User: The target is an HPt domain-containing protein from unclassified Moritella.

Target sequence: MFIDISDNVRHFFWHYSQERRLPLYQALVGELVNISSETGLVENIDQLNALKHQLKGICRYLSLEFDAQIEVITRRQQLHCMVEHIHGQVVAIADEL

Starting binder: MKQSIKIALNLLKKGSEEDVEVAKVIVFWPNGMTDSSEIDKGTKEERIQKLLKLIEEYEKANQ

All structures and binding outcomes here are computed predictions, not measurements.

The binder's Glu18 packs against and hydrogen-bonds to target Ser17 and forms a salt bridge with Arg20. How does mutating glutamate 18 to asparagine affect the bound state?

Expert: It is predicted to be greatly destabilised. No reliable pose emerges. Shorter and uncharged, asparagine probably cannot replace those polar links.

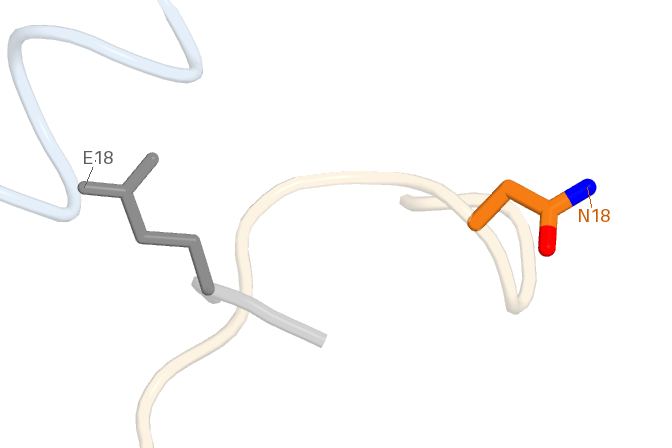
Glutamate 18 to asparagine, old binder overlaid on the new pose, with old side chain gray, new orange, and target residues, blue elsewhere, too distant to draw. These views use one predicted model apiece and draw its polar contacts as dashes; the text goes by what most predictions agree on, which may be fewer bonds.

User: Binder Trp29 touches target Phe12, Leu24, Ala27, Leu28, Glu31, Ile58 and Tyr61, while binder Gly32 grazes target Gly57 and Arg60. Does tryptophan 29 to isoleucine, with glycine 32 to threonine, strengthen binding?

Expert: No, predicted binding weakens. Ile29 retains only target Glu31, Ile58 and Tyr61, and Thr32 rests on target Gly57. Either mutation could be responsible.

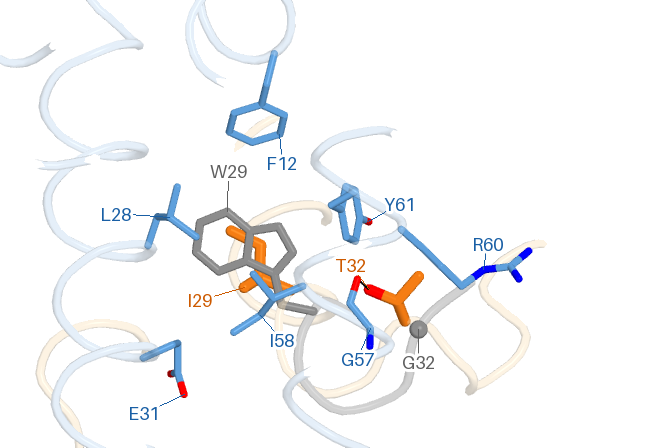
Tryptophan 29 to isoleucine and glycine 32 to threonine, with target Glu31, Gly57, Ile58 and Tyr61.

User: Binder Asp19 pairs with target Arg20. Can aspartate 19 to glutamate, plus tryptophan 29 to glutamine at the hydrophobic patch, out-bind the working design?

Expert: No, it is predicted to fall far short. The binder finds no convincing placement, perhaps because two contact sites are disturbed together.

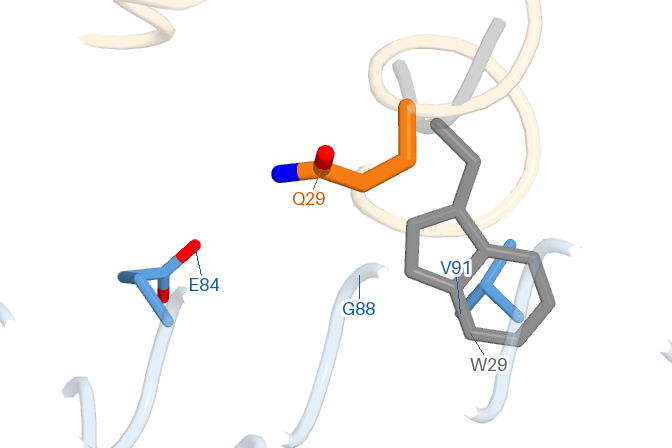
Tryptophan 29 to glutamine, old binder overlaid on the new pose, with target Glu84, Gly88 and Val91.

User: Back at the contact with target Ser17 and Arg20, what does glutamate 18 to serine do to the complex?

Expert: The modelled complex is strongly destabilised. As with asparagine, the pose is uncertain, suggesting that this site needs glutamate's reach or charge.

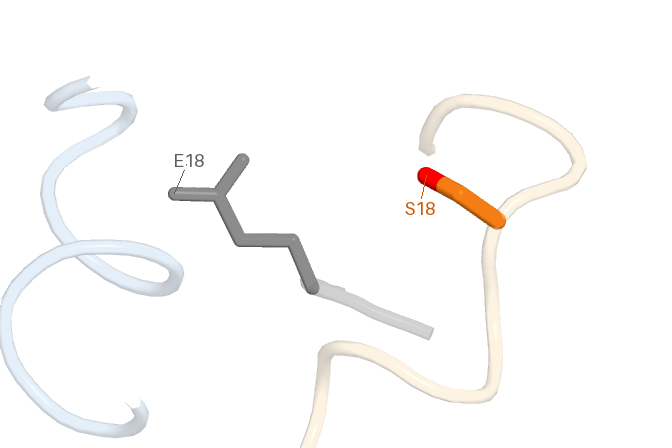
Glutamate 18 to serine, old binder overlaid on the new pose, with no target residue nearby.

User: Binder Lys2 forms a salt bridge with target Glu31; binder Ser4 hydrogen-bonds to it and touches target Ala27. Does lysine 2 to glutamine, with serine 4 to tyrosine, tighten binding?

Expert: No, binding is predicted to loosen. Gln2 only brushes Glu31, Tyr4 contacts it without a hydrogen bond, and binder Trp29 loses it. Weaker engagement of Glu31 probably outweighs binder Leu11's new contact with target Pro23.

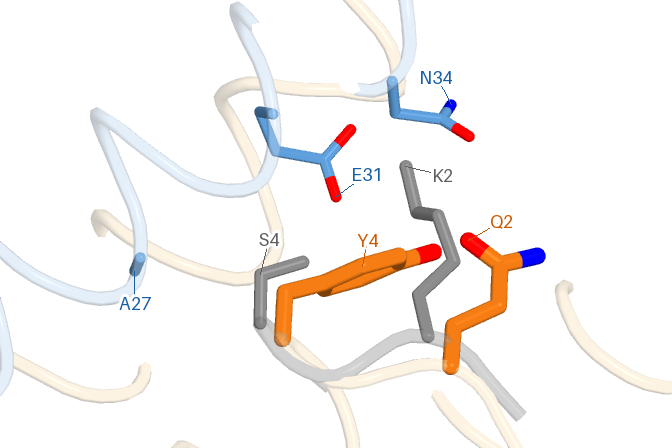
Lysine 2 to glutamine and serine 4 to tyrosine, with target Ala27, Glu31 and Asn34.

User: Can tryptophan 29 to aspartate, at the target's hydrophobic patch, beat the working design?

Expert: No, its predicted binding is far weaker. No dependable pose forms. A negative charge is probably costly among nonpolar residues and beside target Glu31.

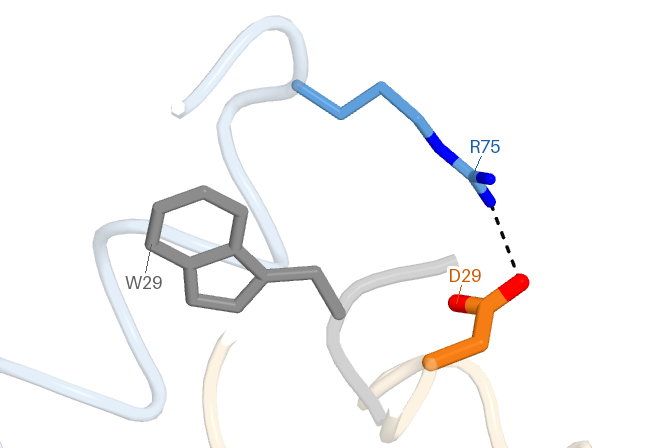
Tryptophan 29 to aspartate, old binder overlaid on the new pose, with target Arg75.

User: At that same patch, how would you characterise the impact of tryptophan 29 to serine?

Expert: Predicted stability is about unaltered. Ser29 touches target Ile58 and Tyr61, and backbone hydrogen bonds appear from Ser29 to Ile58 and binder Met33 to Tyr61. These may offset the lost packing, so a large ring seems dispensable.

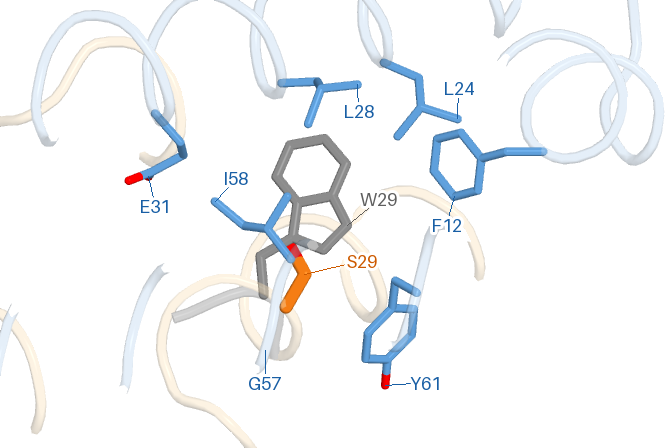
Tryptophan 29 to serine, with target Phe12, Leu24, Leu28, Ile58 and Tyr61.

User: Ile7, in the binder's first helix, lies against target Pro23, Gln26 and Ala27. Does isoleucine 7 to serine strengthen binding?

Expert: No, computed binding gets much weaker. Ser7 makes no lasting contact, probably being too small and polar to cover this surface.

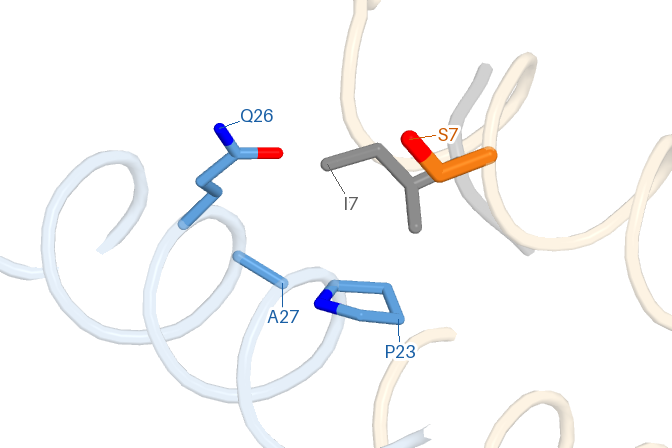
Isoleucine 7 to serine, with target Pro23, Gln26 and Ala27.

User: Binder Trp29 touches both the hydrophobic patch and target Glu31. Can the tryptophan 29 to arginine variant out-bind the working design?

Expert: No, it falls far short in the predictions. Arg29 forms a salt bridge with Glu31 and touches target Leu28, Ile58 and Tyr61, but binder Ser16 loses its hydrogen bond to target Arg20. The patch seems to disfavor either charge.

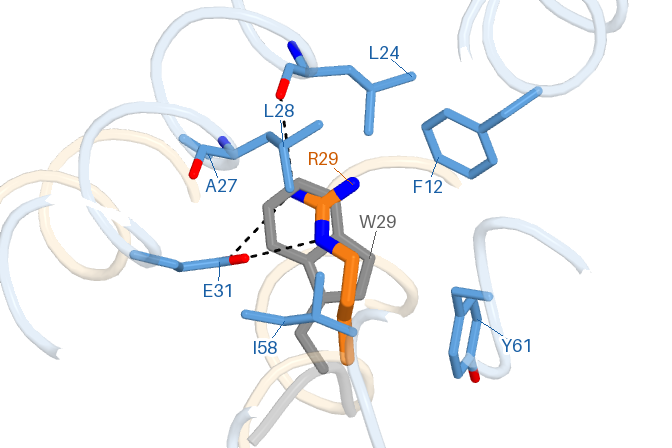
Tryptophan 29 to arginine, with target Leu28, Glu31, Ile58 and Tyr61.

User: Binder Asp19 pairs with target Arg20, and binder Glu21 skims target Tyr16. How do aspartate 19 to glycine and glutamate 21 to lysine affect the bound state?

Expert: It is predicted to be severely destabilised, with no trustworthy pose. Removing negative charge near Arg20 may hurt, and glycine may loosen the binder's second helix, but the effects cannot be separated.

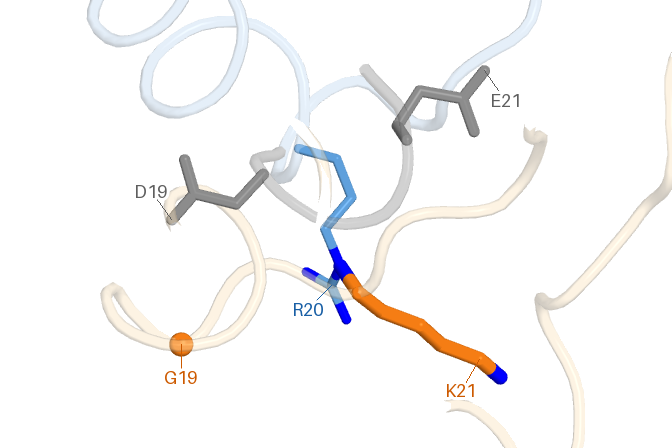
Aspartate 19 to glycine and glutamate 21 to lysine, old binder overlaid on the new pose, with target Arg20.

User: Binder Ser4 and Ile7 together cover target Pro23, Gln26, Ala27 and Glu31. Does serine 4 to aspartate, with isoleucine 7 to tyrosine, improve binding?

Expert: No, expected binding drops sharply. Of those partners, Asp4 keeps only Ala27 and Tyr7 only Pro23, while contacts shift elsewhere. Aspartate may repel Glu31, and tyrosine may fit poorly.

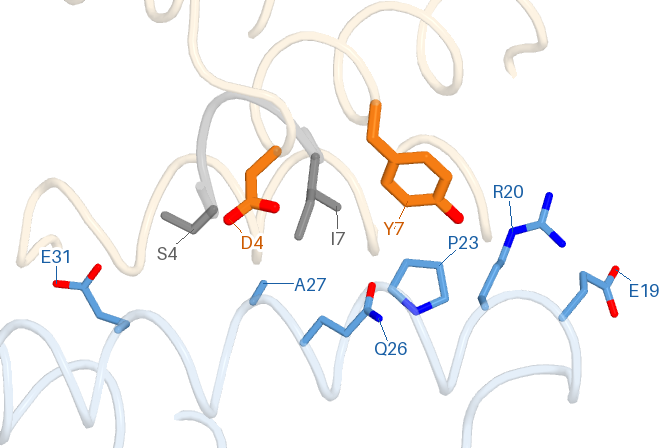
Serine 4 to aspartate and isoleucine 7 to tyrosine, with target Pro23, Gln26, Ala27 and Glu31.

User: Binder Trp29 covers the hydrophobic patch, and loop residue Met33 just reaches target Arg60 and Tyr61. Can tryptophan 29 to valine, with methionine 33 to phenylalanine, beat the working design?

Expert: No, it is predicted to fall short. Val29 touches target Ile58 and Tyr61, and Val29 and Phe33 make backbone hydrogen bonds to them, respectively. The serine 29 variant ties with similar contacts, so these do not explain the decline.

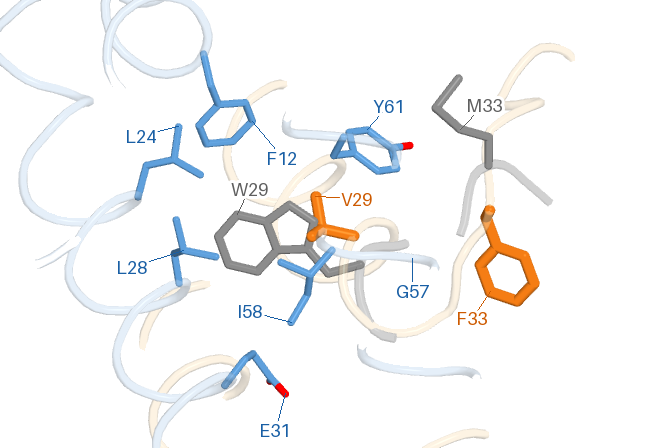
Tryptophan 29 to valine and methionine 33 to phenylalanine, with target Leu28, Ile58 and Tyr61.

User: On that patch again, what does tryptophan 29 to phenylalanine do to the bound state?

Expert: It is predicted to be stabilised, and this variant becomes the working design. Phe29 packs against target Leu24, Ala27, Leu28 and Glu31 and makes a backbone hydrogen bond to Gln54. Binder Thr34 gains target Gly57 and Tyr61. The smaller ring may preserve nonpolar packing while letting the neighboring loop settle closer.

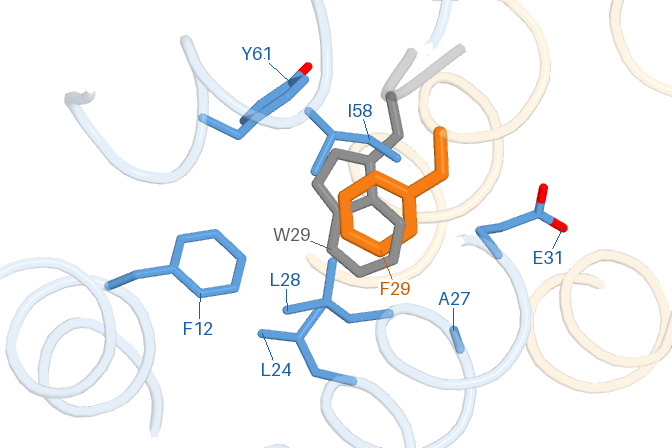
Tryptophan 29 to phenylalanine, with target Leu24, Ala27, Leu28 and Glu31.

User: With Phe29 carried forward, does isoleucine 7 to phenylalanine, facing target Pro23, Gln26 and Ala27, strengthen binding?

Expert: No, modelled binding gets much weaker. Phe7 keeps only Pro23, and binder Ser4 loses its hydrogen bond to target Glu31. Shape appears to matter here as well as hydrophobicity.

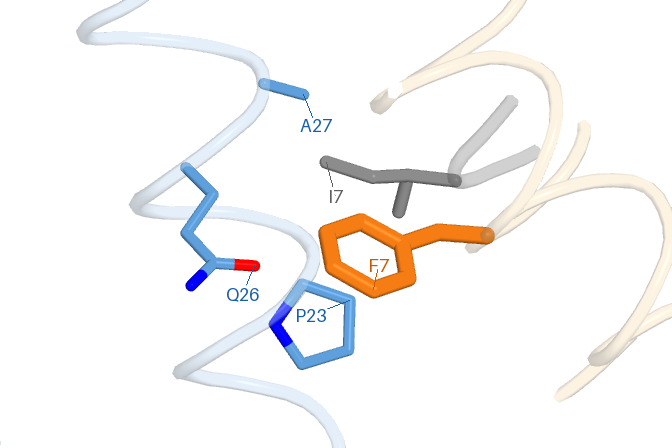
Isoleucine 7 to phenylalanine, with target Pro23, Gln26 and Ala27.

User: Val25, in the binder's second helix, contacts target Phe12 and Tyr61. Can valine 25 to alanine out-bind the working design?

Expert: No, it is predicted to trail far behind. Ala25 keeps Tyr61 but loses Phe12, and binder Ile26 loses target Leu24. Alanine is probably too short to bridge the two aromatic rings.

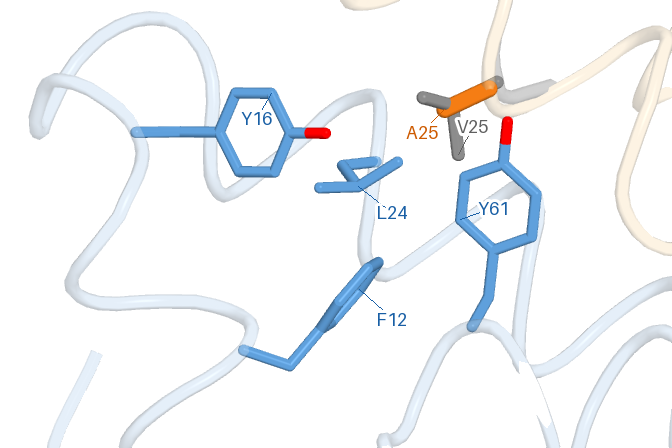
Valine 25 to alanine, with target Phe12, Tyr16, Leu24 and Tyr61.

User: Binder Ser4 hydrogen-bonds to target Glu31, and binder Ile7 covers target Pro23, Gln26 and Ala27. How do serine 4 to asparagine and isoleucine 7 to methionine affect the complex?

Expert: The computed complex is greatly destabilised. Asn4 touches only Ala27, Met7 misses Gln26, and binder Lys2 loses its salt bridge. Letting go of Glu31 may contribute, though neither mutation is isolated.

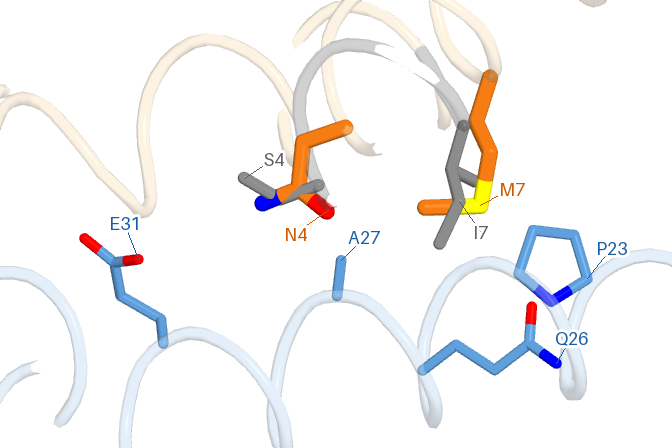
Serine 4 to asparagine and isoleucine 7 to methionine, with target Pro23, Gln26, Ala27 and Glu31.

User: Binder Lys14 has no stable target contact, and binder Asn31 makes a backbone hydrogen bond to target His53. Does lysine 14 to arginine, with asparagine 31 to leucine, strengthen binding?

Expert: Yes, predicted binding strengthens, and both mutations join the working design. Leu31 keeps the backbone bond, and binder Phe29 gains target Tyr61, which may help. Arg14 sits near target Arg20, normally an unfavorable pairing, so the contacts explain little and neither mutation can take sole credit.

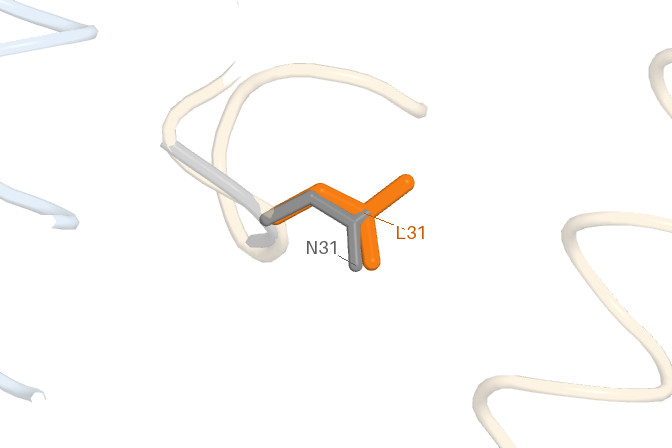
Asparagine 31 to leucine, with no target residue close enough to draw.

User: Which design is best overall?

Expert: The one combining lysine 14 to arginine, tryptophan 29 to phenylalanine and asparagine 31 to leucine. It is predicted to bind far better than the start, with a confidently modelled interface.

Final sequence: MKQSIKIALNLLKRGSEEDVEVAKVIVFFPLGMTDSSEIDKGTKEERIQKLLKLIEEYEKANQ

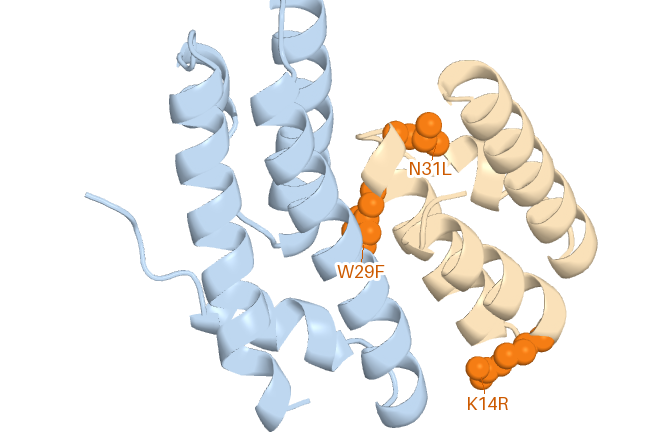
The final complex, target pale blue and binder pale orange, with mutated side chains as orange spheres.

User: What does this target want from a binder?

Expert: The predictions favor well-fitted hydrophobic side chains: binder Ile7 on target Pro23, Gln26 and Ala27, binder Val25 across target Phe12 and Tyr61, and binder Phe29 on the patch around target Leu24, Leu28 and Ile58.

They also favor polar anchors on either side: the binder's acidic Glu18 and Asp19 for target Arg20, and its positive Lys2 and small, hydrogen-bonding Ser4 for target Glu31. Binder Arg14 and Leu31 are supported only as a pair.

In the binder, they argue against charge at 29, short neutral residues at 18, shrinking Val25, and replacing Ile7 with either a small polar side chain or an aromatic ring.